The target was a DUF6566 domain-containing protein from Burkholderia.

Target sequence (residues cited without a prefix): MHKRIECHRDVFDGYEIIVESVQPAPGSTWMANVRVRKDGIESPRRYDFATEYETSDEATRAGIEIGRALVQSLRNAQRGID

Starting antibody Fv (prefixes H: and L:, each chain numbered sequentially): VH: QVQLQESGPGLVKPSETLSLTCTVSGFSVSRKAVHWVRQAPGKGLEWLGVINSSGSTHYNTPFTSRLTISVDTSKNQFSLKLSSVTAADTAVYYCARLRVLFFQHWGQGTLVTVSS VL: EIVLTQSPDFQSVTPKEKVTITCRASQSVNAFLHWYQQKPDQSPKLLIKHANVLESGIPSRFSGSGSGTDFTLTINSLEAEDAATYYCQQDNDRIITFGQGTKLEIK

Folding the sequences together gives this model.
């Protein structure tokens, strides 16, 4: 198997955080792609070229941290609209 | 646990190549990216570029023609070369480790002066 | 390139005063804005990550807020040891940039 993708979900402050932990090739480091969703509001995926993880678990934890920061950004934007 | 240490000559002549090394501990250079940042005396921080574990590099736009960042896995070291230096390249040079989009670990920095 | 503009460039402050430093991005950086403190002859030290998350070991008088383009670092009840230069930093689009810095001095 060449590429591995492991999907994880977290729920934070009413938002769904979706993390794809990606190993592009066997033995390579892992990357995290992150998106956040709530009722038709979805962030773009985040591909982190500069940050690499040794394990899928590390990539997942980093992705959740990124997703929670995105949720805070979306909450602030929504308050500014309201 | 994670530590970075810059080393190299403190003085470089104009038009020559500035060459620095970053020796790391607490992680393998084959598994983590390292960034270079500089700071001219009395000035702000300027990101230079990054090399990832696969050897791929990404440089800040002004430096694409003069900057080379490389890795030596046998010595657990990163290297920076900046060609055709001028007095404007006088700065403290840092290597740093990015964690989740922010720099958590910095080296001590090394001053490089470009002067005749 | 995303330009980060800090205000003020310099401020002379009295101990115990509340200090506010702003950082404005030329385009949205979401919440990916971080704050550093740098004292003379030292490397930068991370204070705030992801706009408003305090780094471990940083005193609670420091706080951060904002998202998108407008961000604020606040020091409630300034202490003498807080005299330093403060930088914001973003990493939203693969080119990392820093603000020009805000220098705080004690009156």
């Amino acid at each position: 198997m060449h590429k591995r993708i492991e999907c994880h979900r977290d729920v934070f402050d009413g938002y769904e955080i979706i993390v794809e932990s990606v190993q592009p090739a066997p033995g390579s480091t892992w990357m995290a792609n992150v998106r956040v969703r709530k009722d038709g509001i979805e962030s773009p995926r985040r591909y982190d070229f500069a940050t690499e993880y040794e394990t899928s678990d590390e990539a997942t934890r980093a992705g959740i941290e990124i997703g929670r920061a995105l949720v805070q950004s979306l909450r602030n934007a929504q308050r500014g609209i309201d | 646990q994670v530590q970075l240490q810059e080393s190299g000559p403190g003085l470089v002549k104009p038009s020559e190549t500035l060459s620095l090394t970053c020796t790391v501990s607490g992680f393998s250079v084959s598994r983590k990216a390292v960034h270079w940042v500089r700071q001219a005396p009395g000035k702000g921080l300027e990101w230079l570029g990054v090399i990832n574990s696969s050897g791929s590099t990404h440089y800040n736009t002004p430096f694409t023609s003069r900057l080379t960042i490389s890795v030596d896995t046998s010595k657990n070291q990163f290297s920076l070369k900046l060609s055709s230096v001028t007095a404007a390249d006088t700065a403290v040079y840092y290597c740093a480790r990015l964690r989740v989009l922010f720099f958590q670990h910095w080296g001590q920095g090394t001053l490089v002066t470009v002067s005749s | 390139e995303i330009v980060l503009t800090q205000s003020p460039d310099f401020q002379s402050v009295t101990p115990k005063e509340k200090v506010t430093i702003t950082c404005r991005a030329s385009q949205s950086v979401n919440a990916f804005l971080h704050w550093y403190q740098q004292k003379p002859d030292q490397s930068p030290k991370l204070l705030i990550k992801h706009a408003n998350v305090l780094e471990s070991g940083i005193p609670s008088r420091f706080s951060g807020s904002g998202s998108g383009t407008d961000f604020t670092l606040t020091i409630n009840s300034l202490e003498a040891e807080d005299a330093a230069t403060y930088y914001c930093q973003q990493d939203n689009d693969r080119i990392i940039t820093f603000g020009q810095g805000t220098k705080l001095e004690i009156k």

All structures and binding changes described here were computational predictions, and none was measured experimentally.

The first step was H:N52→V, in CDR-H2, where the asparagine lay against the target's E52. Predicted binding was essentially unchanged, and the starting design remained the baseline. Valine made the same contact, so the amide was apparently dispensable.

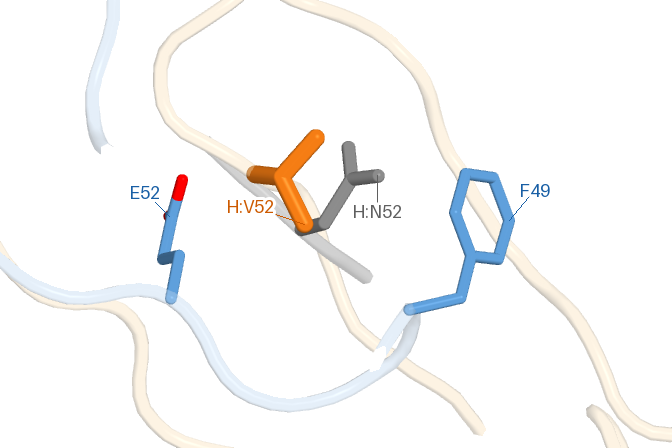
H:N52→V near F49 and E52, with the old side chain in gray, the new one in orange and target residues in blue. Each close-up shows one of several predicted models, with close polar atoms joined by dashes; the discussion ignores those that don't recur across predictions.

H:V100→A shortened a CDR-H3 residue that rested on helical A62, E65 and I66. The modelled interface improved, and this became the baseline. Alanine kept A62 and I66, while H:R97 gained a salt bridge to E58 and H:L101 reached I66, although L:H50 lost its hydrogen bond to E65. The smaller side chain probably let the loop settle against the helix.

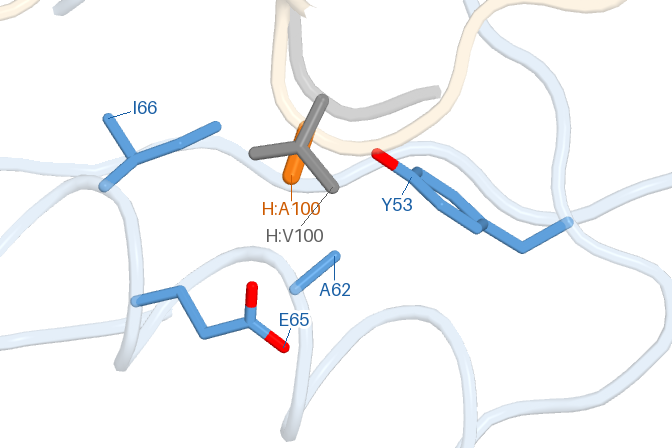
H:V100→A with target residues Y53, A62, E65 and I66.

Next came H:L98→V, at a CDR-H3 leucine in contact with A50. It ranked worse and was dropped. Valine made a backbone hydrogen bond to T51 and H:R31 gained a salt bridge to E54, but losing the A50 packing and the bridge from H:R97 to E58 may have cost more.

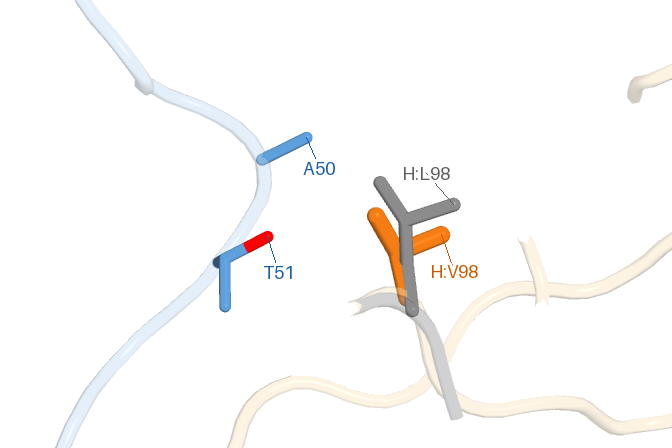
H:L98→V beside the target's A50 and T51.

H:N52→F/L:N30→L replaced two asparagines, the first lying against E52 and the second, in CDR-L1, hydrogen-bonded to S73. The pair outperformed the baseline in silico, and both were kept. Phenylalanine spanned A50 and E52, whereas leucine only grazed L70 and S73. The ring's wider coverage of the target loop is a plausible reason, though this step did not separate the two replacements.

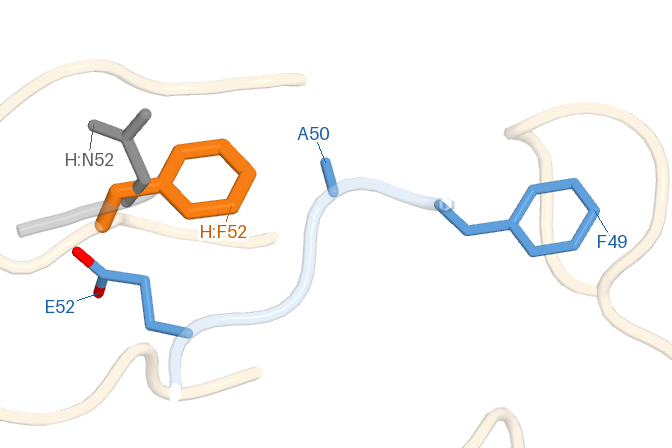
H:N52→F with the target's F49, A50 and E52.

H:R99→P exchanged a CDR-H3 arginine that formed a salt bridge with E65 while sitting near the like-charged R61. Predicted binding was weaker, so arginine stayed. Proline scarcely reached T51, and neighbouring H:A100 lost its backbone bond to Y53 and its packing against A62 and I66. Besides removing the charge pair, proline probably forced the loop into a less suitable shape.

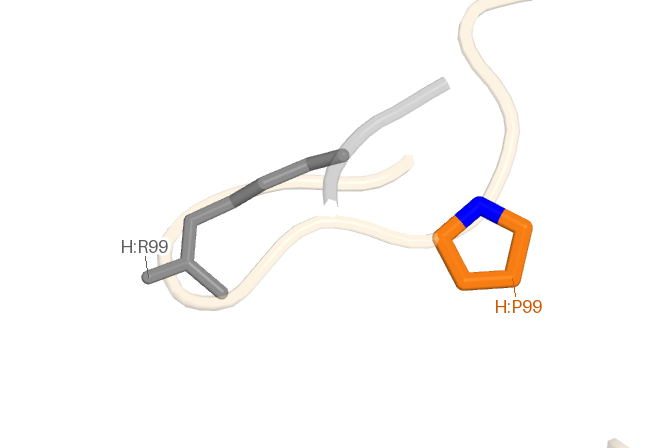
H:R99→P, with the old binder superimposed on the new pose.

In CDR-L2, L:N52→Q lengthened a side chain hydrogen-bonded to Q72. The ranking hardly moved, and the baseline stood. Glutamine traded the bond for packing against the same residue, apparently an even exchange.

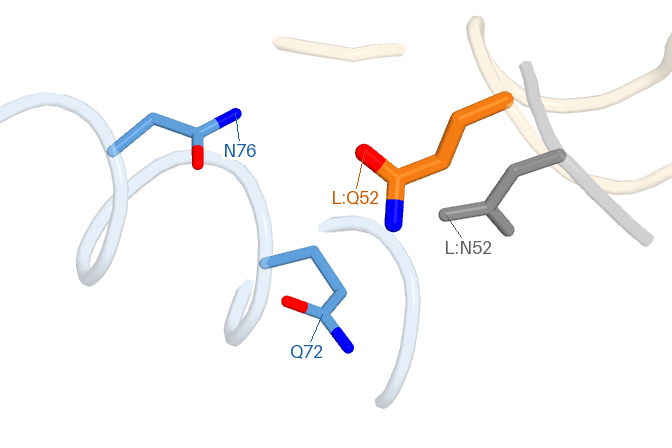
L:N52→Q near target residues Q72 and N76.

H:L98→V was then tried on the current baseline, where the leucine only brushed T51. The modelled interface improved, and valine was carried forward. Its backbone again bonded to T51, while H:H35 packed against A50, H:F52 reached T51 and H:K32 formed a salt bridge with E54. The reversal likely reflected context: leucine now had no A50 packing to lose, and H:F52 was there to cover that loop.

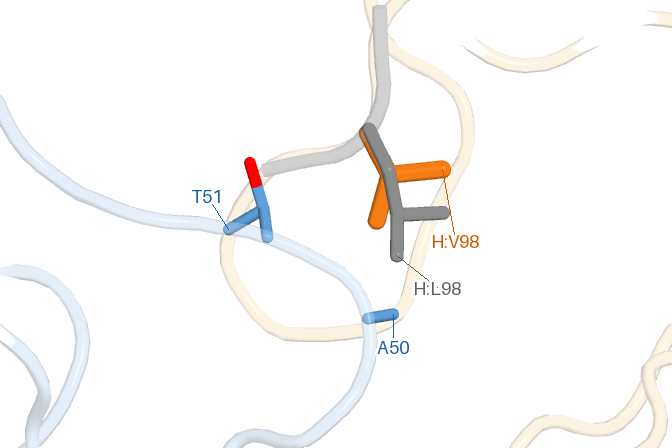
H:L98→V with A50 and T51 of the target.

H:L101→R/L:A31→F changed a CDR-H3 leucine touching D48 and I66 and a CDR-L1 alanine touching A69. The variant ranked far worse and was discarded. Arginine left those contacts for a hydrogen bond to the Y47 backbone, and phenylalanine spread over A69, Q72, S73 and N76. The backbone bond from L:N92 to R46 disappeared, as did the H:K32 bridge to E54 and the packing of L:S67 against N76. A positive charge near R46, bulk against the helix, or both could have disturbed the fit.

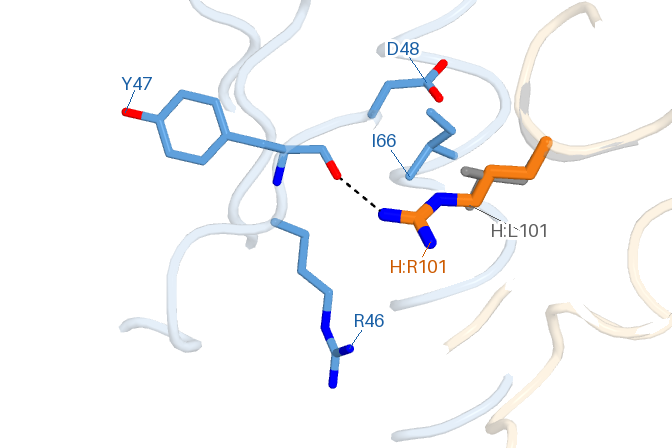
H:L101→R among target residues R46, Y47, D48 and I66.

H:L101→G/L:N92→Y altered the same leucine along with a CDR-L3 asparagine that bonded to R46 through both backbone and side chain. Predicted binding was stronger, and both replacements entered the baseline. Glycine had only a glancing contact with D48, tyrosine kept the backbone bond, and L:D91 gained a salt bridge to R46. Together they may have let R46 pair with the aspartate, but neither can be credited alone.

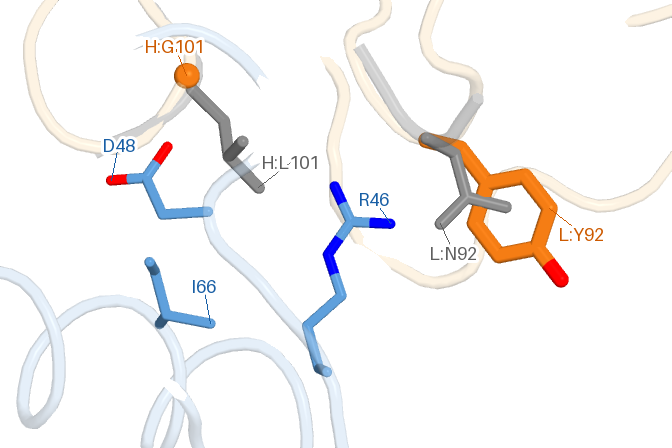
L:N92→Y and H:L101→G with the target's R46, D48 and I66.

In H:K32→T/L:F32→L, the CDR-H1 lysine had bridged to E54 and E58, and the CDR-L1 phenylalanine had covered R46, I66, A69 and L70. The result was level with the baseline and was not kept. Threonine just skimmed E52, and leucine retained only R46. Although L:S67 picked up S73, the contacts do not explain why such losses were tolerated.

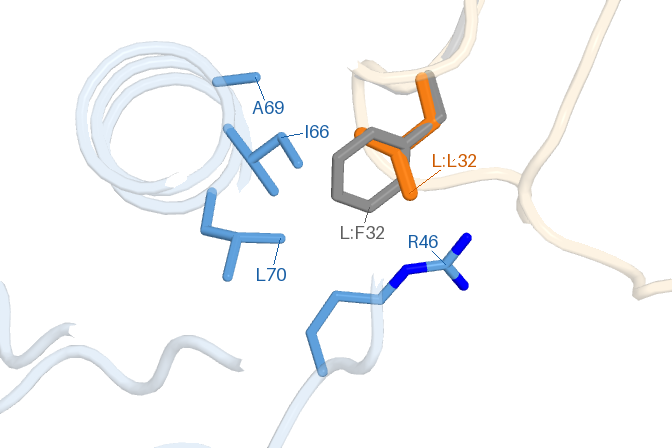
L:F32→L with target residues R46, I66, A69 and L70.

H:V98→I/L:L30→D replaced the valine bonded through its backbone to T51 and the leucine at the fringe of L70 and S73. Predicted binding stayed about the same, leaving the baseline in place. Isoleucine preserved the bond and added packing against A50. Aspartate remained as peripheral as leucine, which suggests that the chemistry there mattered little.

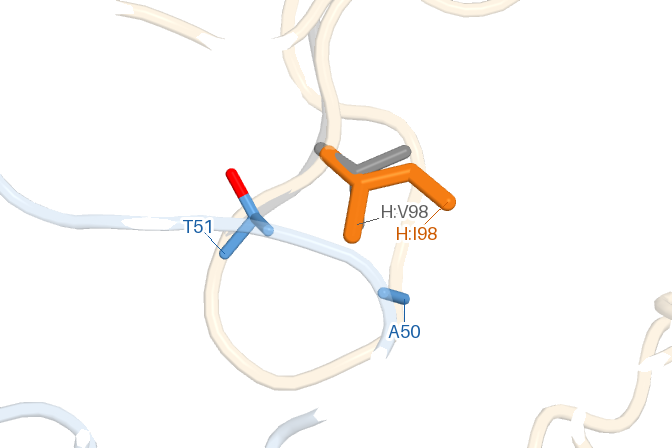
H:V98→I beside the target's A50 and T51.

H:K32→V changed only the lysine that paired with E54 and E58. It ranked alongside the baseline and was not adopted. Valine hardly met E52, and H:A33 lost its backbone bond to that residue. The lysine's salt bridges apparently added little, as is common for charge pairs that compete with water.

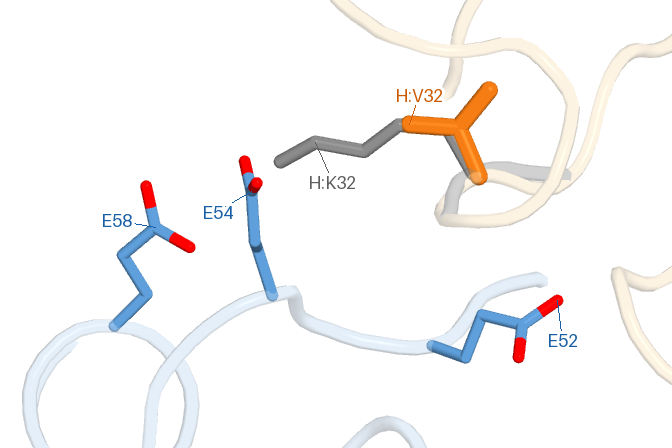
H:K32→V near target residues E52, E54 and E58.

H:V98→M/H:F102→E involved the valine bonded to T51 and a CDR-H3 phenylalanine just within reach of E65. The modelled interface deteriorated, and neither was retained. Methionine lay against A50 without the T51 bond, which passed to H:A100, while H:H35 lost its packing against A50 and H:F52 lost T51. The new glutamate sat close to E65, so charge repulsion and a looser hold on the loop are both plausible causes.

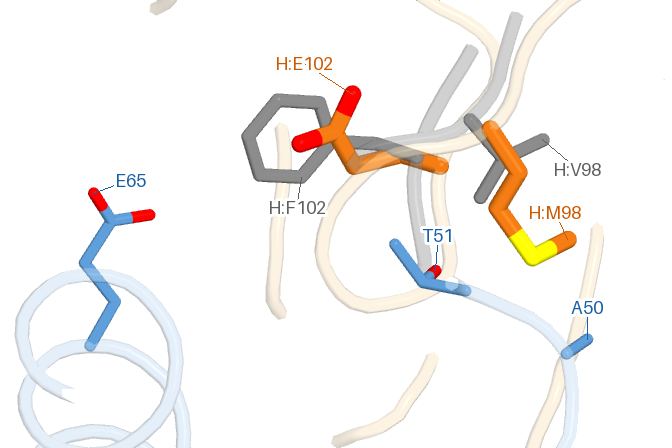
H:V98→M/H:F102→E with the target's A50, T51 and E65.

The framework replacement L:K49→R concerned a lysine in marginal contact with E65. It was neutral in silico, and lysine remained. Arginine packed against E65 and formed a salt bridge, perhaps a redundant one, since H:R99 already paired with that carboxylate.

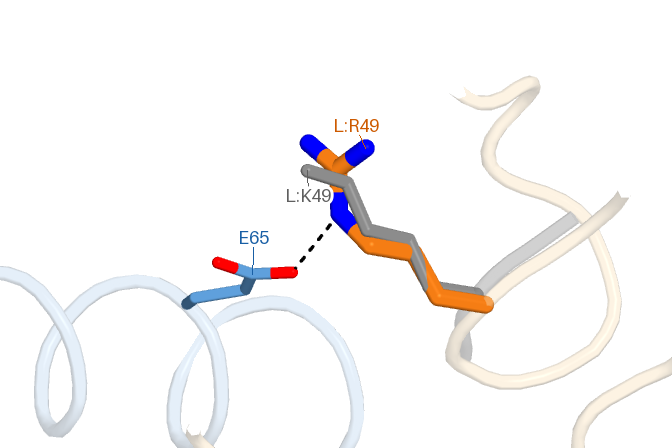
L:K49→R beside E65 of the target.

H:A100→G/L:L30→N removed the methyl group resting on A62 and I66 and restored asparagine at the edge of L70 and S73. The pair was predicted to impair binding and was set aside. Glycine made backbone bonds to T51 and Y53 but lost the helix packing, and asparagine did not recover its bond to S73. Lost packing and a more flexible loop seem the likelier explanation, though glycine was not tested alone.

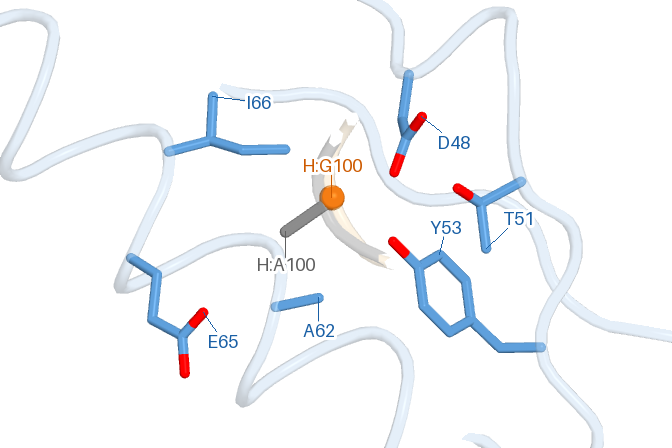
H:A100→G with target residues including T51, Y53, A62 and I66.

H:F52→I replaced the ring lying across A50, T51 and E52. Predicted binding was far weaker, so phenylalanine was retained. Isoleucine touched only E52, and the H:V98 bond to T51, the H:H35 packing against A50 and the H:K32 bridge to E54 all vanished. The ring probably held this whole stretch in place. Asparagine and valine, which had ranked alike earlier, had also packed only against E52.

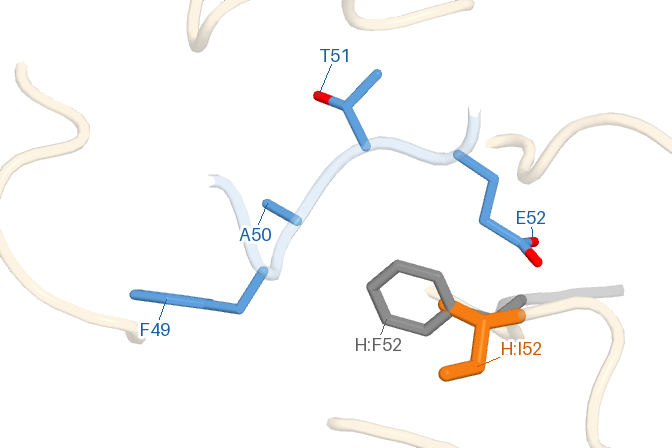
H:F52→I with the target's F49, A50, T51 and E52.

H:K32→T/H:V98→I revisited the lysine bridging to E54 and E58 and the valine bonded to T51. There was no appreciable change in rank, and the baseline held. Threonine made little contact, while isoleucine kept the backbone bond and lay against A50 and T51, consistent with the earlier tolerance of both.

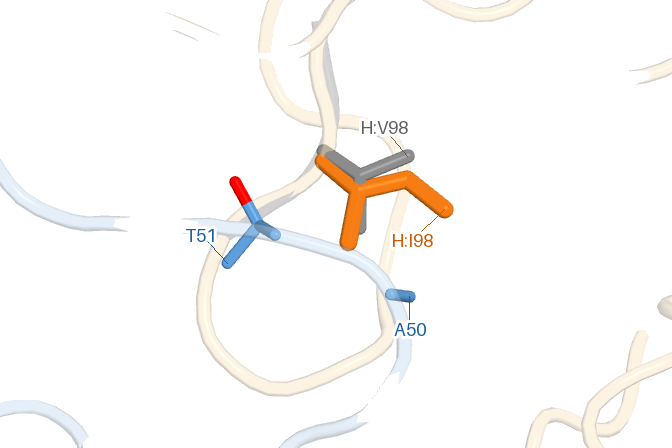
H:V98→I with target residues A50 and T51.

H:R99→Y/L:R94→K exchanged the arginine paired with E65 and a CDR-L3 arginine resting on F49. The variant performed much like the baseline in silico and was not taken forward. Tyrosine packed against Y53, A62 and E65 and hydrogen-bonded to E65 and the A62 backbone, while lysine kept the F49 contact. Those tyrosine interactions may have compensated for the salt bridge, as proline could not.

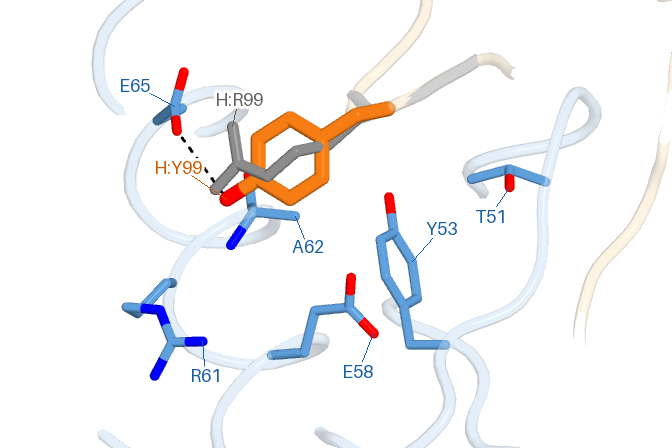
H:R99→Y among target residues including Y53, R61, A62 and E65.

The best design overall carried H:N52→F/H:L98→V/H:V100→A/H:L101→G/L:N30→L/L:N92→Y. It ranked far better than the start, and its interface was predicted with confidence.

Final sequence: VH: QVQLQESGPGLVKPSETLSLTCTVSGFSVSRKAVHWVRQAPGKGLEWLGVIFSSGSTHYNTPFTSRLTISVDTSKNQFSLKLSSVTAADTAVYYCARVRAGFFQHWGQGTLVTVSS VL: EIVLTQSPDFQSVTPKEKVTITCRASQSVLAFLHWYQQKPDQSPKLLIKHANVLESGIPSRFSGSGSGTDFTLTINSLEAEDAATYYCQQDYDRIITFGQGTKLEIK

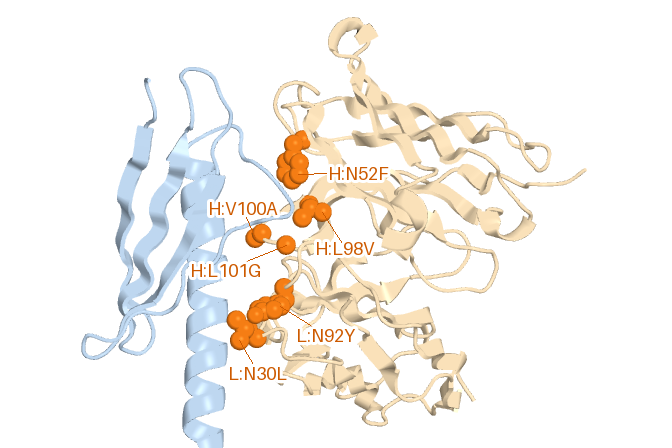
The whole final complex, with the target in pale blue, the binder in pale orange and the side chains that differ from the start as orange spheres.

Taken together, the predictions favored a binder that held both the target's A50–E54 loop and the helix bearing A62, E65 and I66. On the loop, the clearest preference was for phenylalanine at H:52. With that ring present, H:98 suited a β-branched residue, valine or isoleucine, whose backbone bonded to T51. Against the helix, alanine fitted best at H:100, and H:99 accepted arginine or tyrosine, both able to engage E65. Around R46, glycine at H:101 and tyrosine at L:92 were favored as a pair, with L:D91 supplying the opposite charge. H:32, L:49 and L:52 tolerated the replacements tried, and L:30 appeared peripheral.

The predictions argued against isoleucine in place of the H:52 ring, proline at H:99 and valine at H:100. With less certainty, because these came in pairs, they also disfavored glycine at H:100, methionine at H:98, an acid at H:102 beside E65, and arginine at H:101 combined with a bulky residue at L:31.